Client: The site on this target, an XRE-family helix-turn-helix transcriptional regulator, features a phenylalanine on a helix, with an arginine and a histidine nearby. How do changes to a minibinder fare there?

The target sequence is MYANNPTIKFQICLPFVAMADKKDIFLVSFGKHLKEIREGKKVRSGKSISLRKLEQLSNVDFSQIHKIEIGQSAPSLTTLNSLATGLDITLAELVTFNVER

The starting binder is SSEELKELLLELAEEFGLDEETKEIAEKIAKIIEEKGKVELLMKVWKDMFGEEINSGEELVAAIVQLGFDSKDALEEFYEAVEEALSQ

Folding the sequences together gives this model.
Amino acid sequence: MYANNPTIKFQICLPFVAMADKKDIFLVSFGKHLKEIREGKKVRSGKSISLRKLEQLSNVDFSQIHKIEIGQSAPSLTTLNSLATGLDITLAELVTFNVER
Amino acid sequence: SSEELKELLLELAEEFGLDEETKEIAEKIAKIIEEKGKVELLMKVWKDMFGEEINSGEELVAAIVQLGFDSKDALEEFYEAVEEALSQ
Repeated sequence: MYANNPTIKFQICLPFVAMADKKDIFLVSFGKHLKEIREGKKVRSGKSISLRKLEQLSNVDFSQIHKIEIGQSAPSLTTLNSLATGLDITLAELVTFNVER
Repeated sequence: SSEELKELLLELAEEFGLDEETKEIAEKIAKIIEEKGKVELLMKVWKDMFGEEINSGEELVAAIVQLGFDSKDALEEFYEAVEEALSQ
């Protein structure tokens, strides 16, 4: 069915192509770091919070947090500060991460 | 039709290789999509969460599969939002 509809196939293929090929390793590394902090993996408190909870705590939209975590958006300095506040860590802690090669 | 959209969702989830936990969430969403009027409800939930207009059931299905491929957590939270909307 969908294989016989070029419009649907075109719409489906475009996002997957962009995702597979165009990752900025710096942004992907930061996004992974942010997710690990949000999941409590880098904070001894062990508290994992949801994307929706981080949205509530930081006042950064769910969609934006999601895109940052998957490496598809570069957060502004003010967004970084909002996320750090919502995560209850310093901005310095938030931006200290390893870039994986 | 709603049944065709359910089938499309399940087919794309398999074709694009969602892991088993993510496919389970997709299956729950597919069952909801099958019901009359629920595609429009999901489009509204999507707009509320992501700020994006979805203009067809097929676009919604593609967006849901993409979301699950990118992040099981995000798909799960979308599913929870759909369930909240259904309870109202």

Consultant: The structures and outcomes are all model predictions, so experiments could tell a different story. The residues you describe are the target's F62, R52 and H66. Each variant is built on the current lead and compared with it.

Client: Take E15F. The binder's E15, in helix 1, has no steady contact with the target.

Consultant: It is expected to hurt badly, and no reliable binding pose emerges. With no contact to lose, the interface offers little explanation.

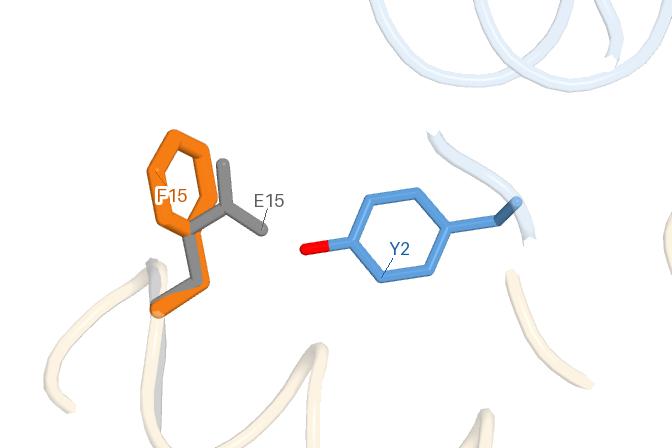
E15F near target Y2, with the old side chain in gray, the new one in orange and the target in blue. The close-ups each come from a single predicted structure, whose polar contacts are dashed; the text counts only contacts that most of the models share.

Client: What about Q66W? That binder glutamine, in helix 4, only grazes target P15 and F16.

Consultant: The variant underperforms severely in silico. The complex becomes uncertain, perhaps because there is too little room for tryptophan's double ring.

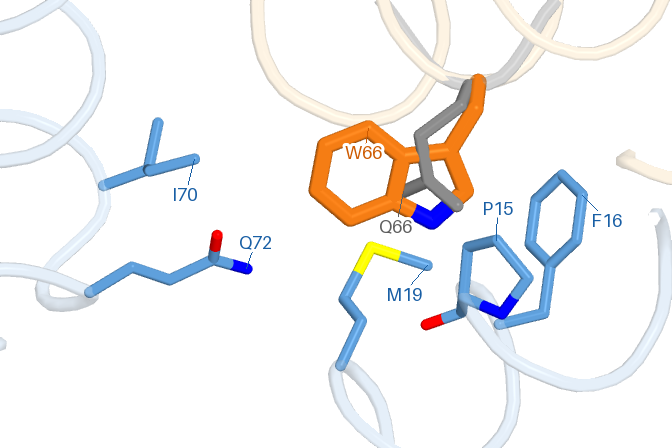
Q66W with target P15, F16, M19, I70 and Q72.

Client: In binder helix 5, A74 rests against target H66. How does A74D do?

Consultant: It is predicted to be highly damaging, and the binder finds no convincing position. Alanine probably allows a close approach that a larger, charged group obstructs.

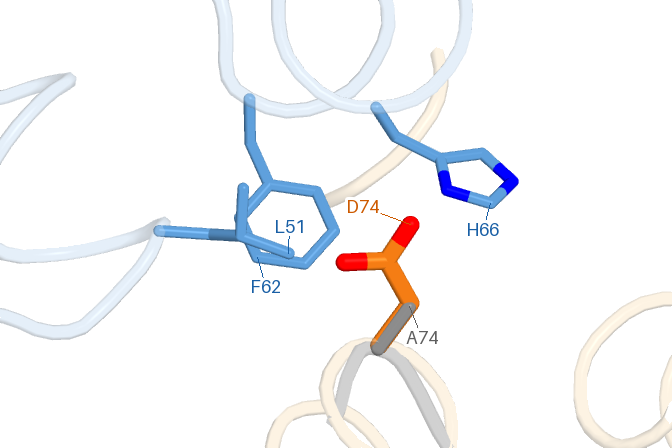
A74D with target L51, F62 and H66.

Client: Binder E77, on the same helix, lies against target S50, L51 and F62 and hydrogen-bonds to the backbone of L51 and R52. What does E77R do?

Consultant: It is expected to reduce affinity sharply, leaving no dependable pose. A carboxylate can accept hydrogen bonds from backbone NH groups. Arginine cannot, and it would also bring positive charge close to target R52.

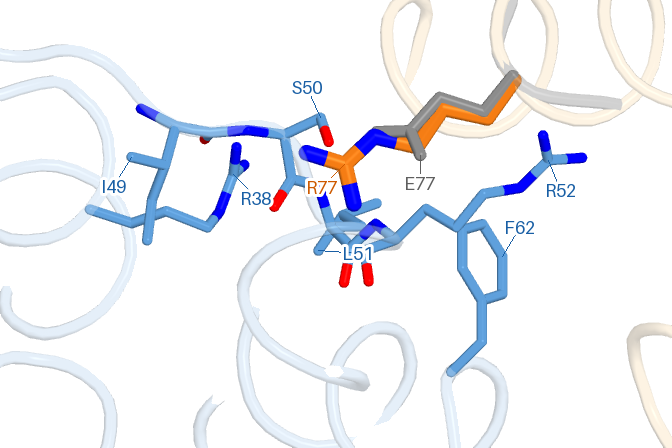
E77R with target S50, L51, R52 and F62.

Client: Consider F16I, F69K and S71D together. Binder F16 contacts target I12 and F16, binder F69 also meets target F16, and the binder's loop residue S71 brushes target H66.

Consultant: That variant is far inferior by the score, with no credible complex. Hydrophobic packing may be lost, but the three effects cannot be separated.

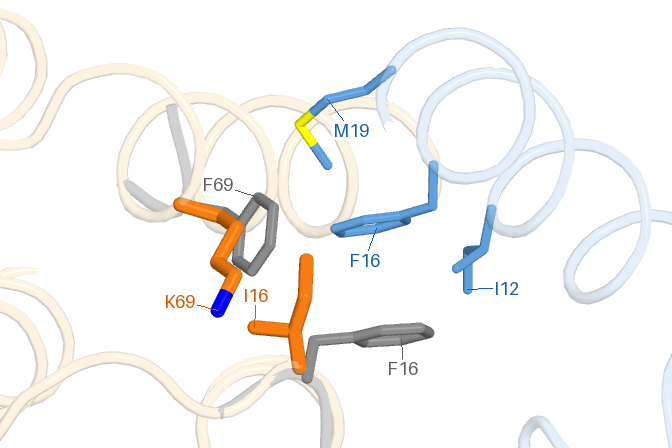
F16I and F69K with target I12, F16 and M19.

Client: And F50Y? The binder's F50, in helix 3, sits against target F62 and S63.

Consultant: The change is expected to hurt greatly, and the model cannot place the binder with confidence. Tyrosine adds only a hydroxyl, so this spot may have little tolerance for extra length or polarity.

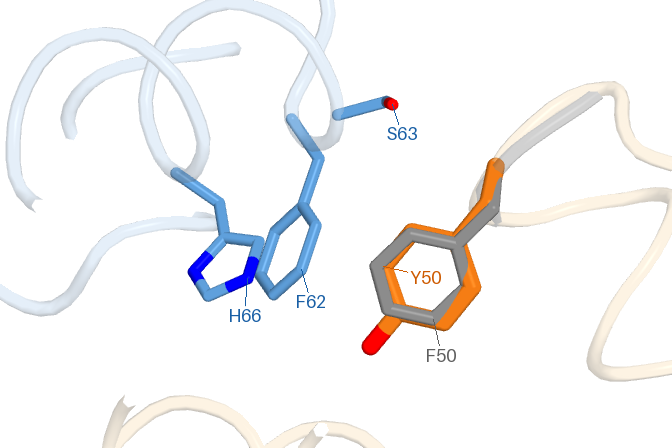
F50Y with target F62, S63 and H66.

Client: Binder A62, in helix 4, makes slight contact with target I12. What comes of A62K?

Consultant: It outperforms the starting design in silico and becomes the current lead. The lysine only skims target F16, but the pose shifts and binder M49 gains a contact with target R52. Any benefit is probably indirect.

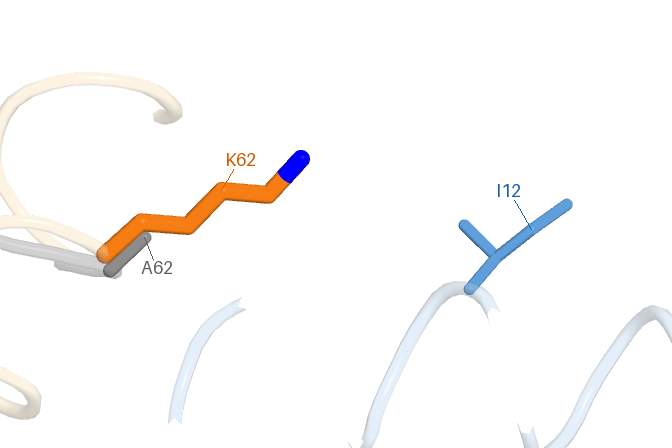
A62K with target I12.

Client: How about D70Y, where the binder's helix 4 aspartate leans on target I70?

Consultant: The prediction is heavy damage, and no trustworthy pose remains. A ring might seem a natural partner for isoleucine, but tyrosine may be too bulky here.

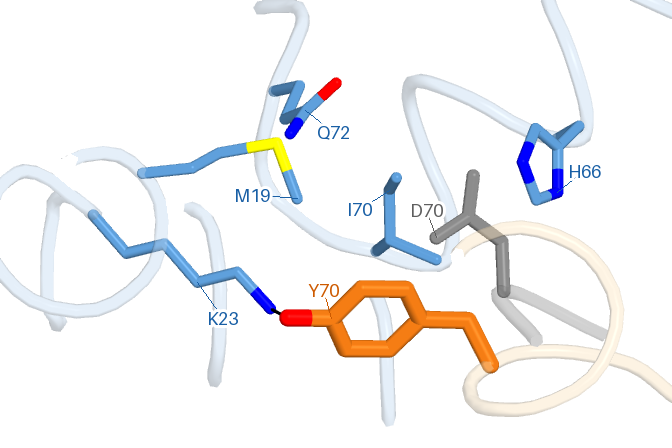
D70Y with target M19, K23, H66, I70 and Q72.

Client: Return to binder F50, against target F62 and S63. What does F50L give?

Consultant: It is expected to enhance affinity, and the current lead now carries it along with A62K. Leucine keeps both contacts, so a ring is unnecessary. Taken with the tyrosine result, this suggests a snug space suited to a compact, nonpolar side chain.

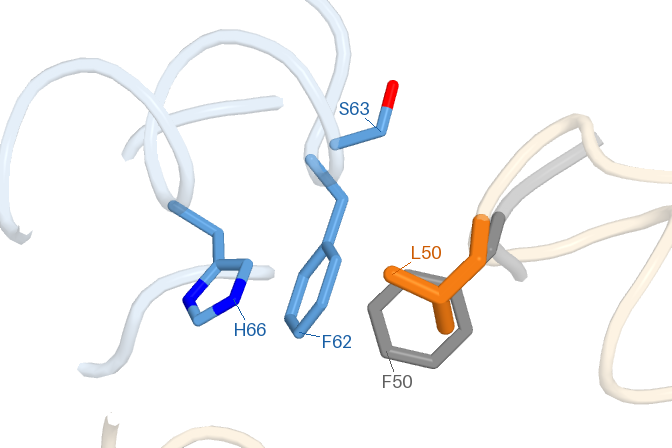
F50L with target F62, S63 and H66.

Client: Binder E77 now has a salt bridge to target R52 besides its earlier contacts. What happens with E77D?

Consultant: It is predicted to be tolerated, coming out about level, so the current lead stands. Aspartate keeps the backbone hydrogen bonds to target L51 and R52 and packs against R52 and F62. The pose shifts, and three salt bridges go: this position's own, binder D73 to target K35, and binder E80 to target R52. The backbone bonds may matter more than those charge pairs.

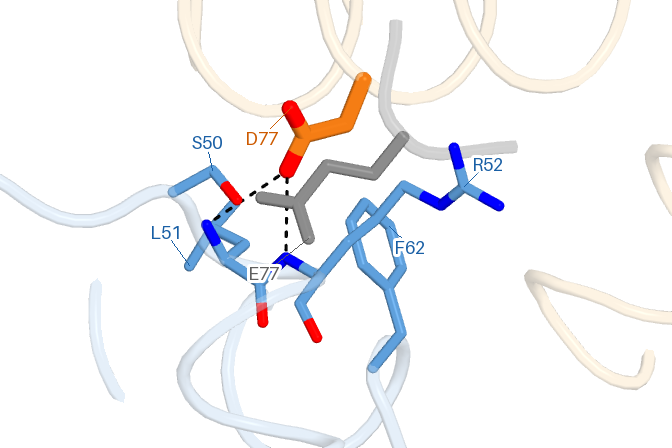
E77D with target S50, L51, R52 and F62.

Client: Farther along helix 5, binder E84 forms a salt bridge with target R52. What about E84H?

Consultant: It is inferior by the score. Histidine makes no lasting target contact, and binder E80 also loses its bridge to R52. The arginine apparently benefits from an acidic partner here, which a mostly neutral histidine cannot replace.

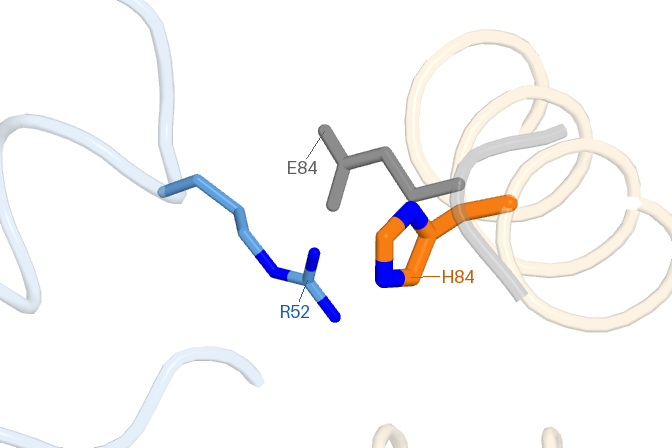
E84H with target R52.

Client: Suppose W46Y, F69K and E77D are combined. Binder W46, in helix 3, has no steady target contact, F69 rests on target F16, and E77 has the bonds we just discussed.

Consultant: The combination is predicted to be advantageous, and all three changes enter the current lead. Neither Y46 nor K69 holds a steady target contact. D77 behaves as it does alone, again with a shifted pose and the same salt bridges lost. Since E77D alone is neutral, the gain presumably involves one or both of the others, though the contacts don't show how. Evidently the binder can do without a ring at position 69.

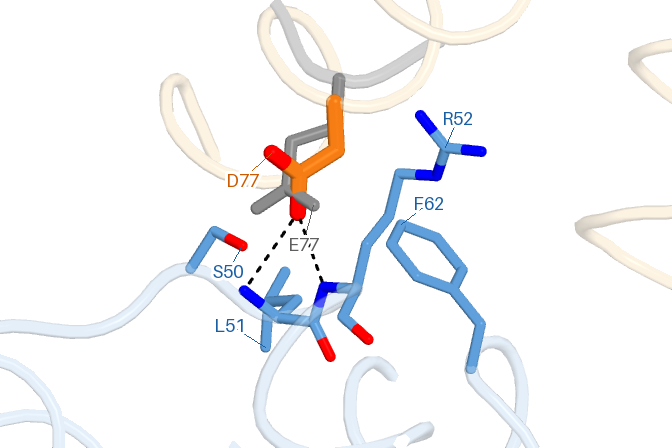
E77D with target S50, L51, R52 and F62.

Client: What of M49V, A74L and A81W? Binder M49, in helix 3, lies against target R52 and F62, A74 meets target H66, and A81, in helix 5, just reaches target R52.

Consultant: Together they underperform by a wide margin in silico, with no reliable pose. Shortening the methionine could remove packing, while enlarging either alanine could cause crowding. No single change can be blamed.

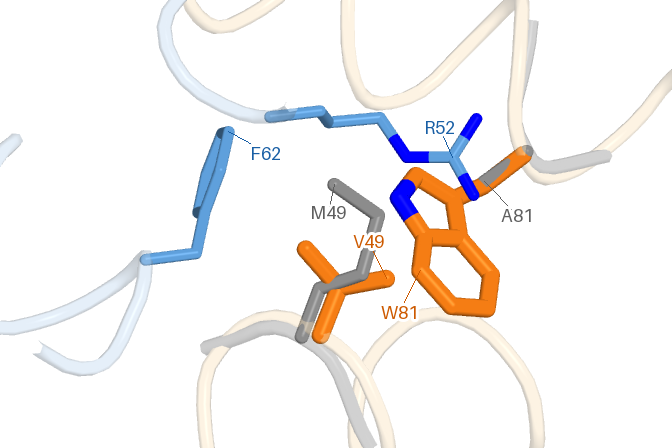
M49V and A81W with target R52 and F62.

Client: And A74V alone, at that contact with target H66?

Consultant: It is expected to hurt, though less drastically than aspartate. The binder adopts a different pose, with valine against target F62 and S63 instead. Even a modest increase in size seems to disturb the fit at H66.

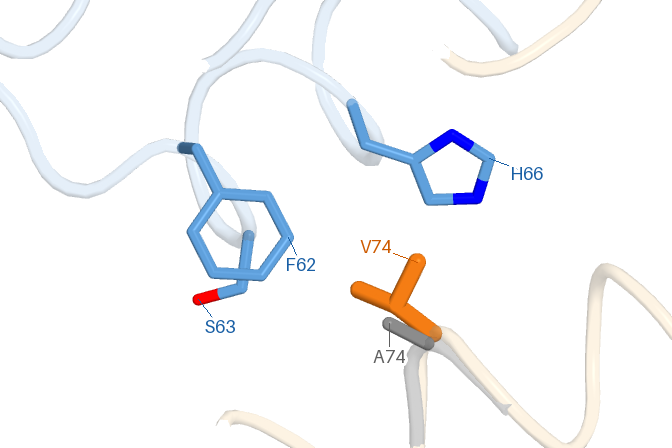
A74V with target F62, S63 and H66, the old binder laid onto the new pose.

Client: Take D73F, E80D and A81P, all in binder helix 5. D73 bridges to target R38 while sitting near the like-charged target E39, and E80 and A81 lightly touch target R52.

Consultant: The set is predicted to be severely damaging, and the binder's placement becomes uncertain. Phenylalanine cannot keep the salt bridge and proline tends to disrupt helices, but neither effect is isolated.

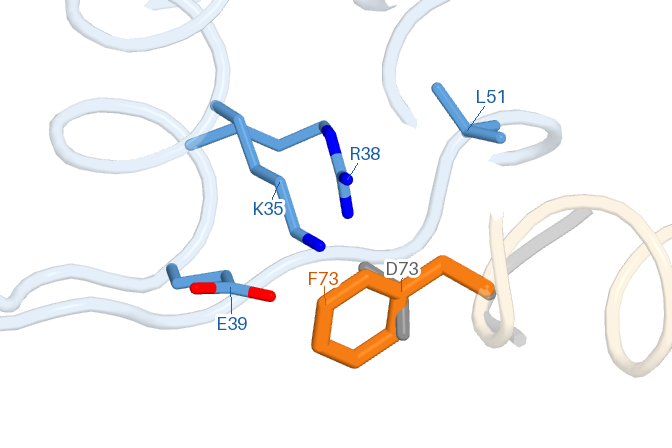
D73F with target K35, R38, E39 and L51.

Client: How do M49A, D70E and A81K fare? Binder M49 contacts target R52 and F62, D70 meets target I70, and A81 is at the edge of target R52.

Consultant: They are expected to reduce affinity greatly, and no convincing complex forms in the model. Lost methionine packing, a longer acid or a lysine repelled by R52 could each contribute.

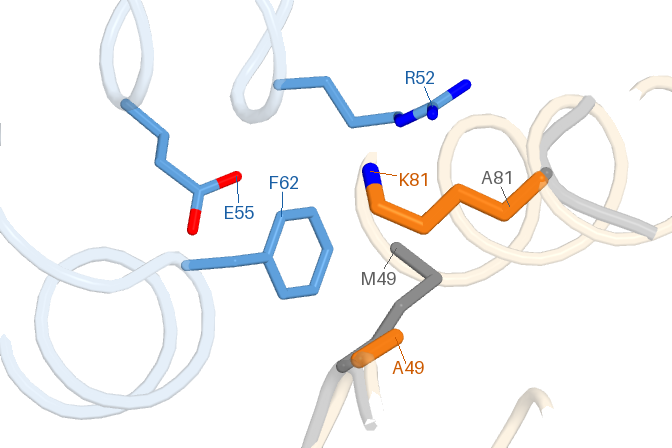
M49A and A81K with target R52, E55 and F62.

Client: What about M49V, L50V and D77L? Binder M49 and L50 both touch target F62, along with R52 and S63 respectively, and D77 bonds to the backbone of target L51 and R52.

Consultant: This variant is much inferior by the score and has no dependable pose. Leucine's side chain cannot make those hydrogen bonds, and the shorter valines may not reach F62, though their shares of the loss are unknown.

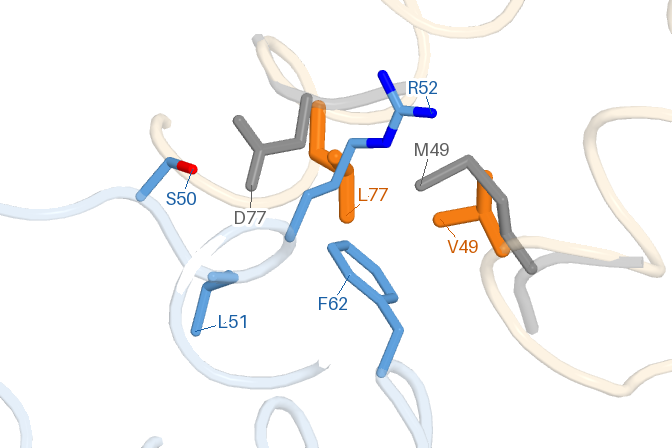
D77L and M49V with target S50, L51, R52 and F62.

Client: Which design comes out best overall?

Consultant: The one carrying W46Y, F50L, A62K, F69K and E77D. It far outperforms the start in silico, and its interface is predicted with confidence.

Its sequence is SSEELKELLLELAEEFGLDEETKEIAEKIAKIIEEKGKVELLMKVYKDMLGEEINSGEELVKAIVQLGKDSKDALEDFYEAVEEALSQ

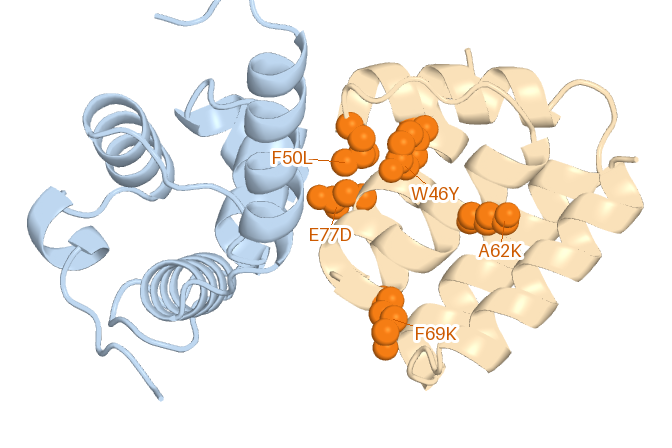
The final complex, with the target in pale blue, the binder in pale orange and the side chains that differ from the start as orange spheres.

Client: So what does this target want from a binder?

Consultant: The predictions favor nonpolar packing around target F62, supplied by binder M49 and L50. Leucine is preferred to phenylalanine at binder position 50, while the case for methionine at 49 rests only on combined changes. Target H66 is met by binder L67 and a small A74, and target I70 by binder D70.

They also favor acids along binder helix 5: aspartate or glutamate at 77 for the backbone of target L51 and R52, and E84 for the R52 side chain. D73 pairs with target R38, though it is never changed alone.

On the binder, the predictions argue against tyrosine at 50 or 70, anything larger than alanine at 74, arginine at 77 and histidine at 84. Large aromatics also fare poorly at 15 and 66, even though the original residues there make little or no contact with the target.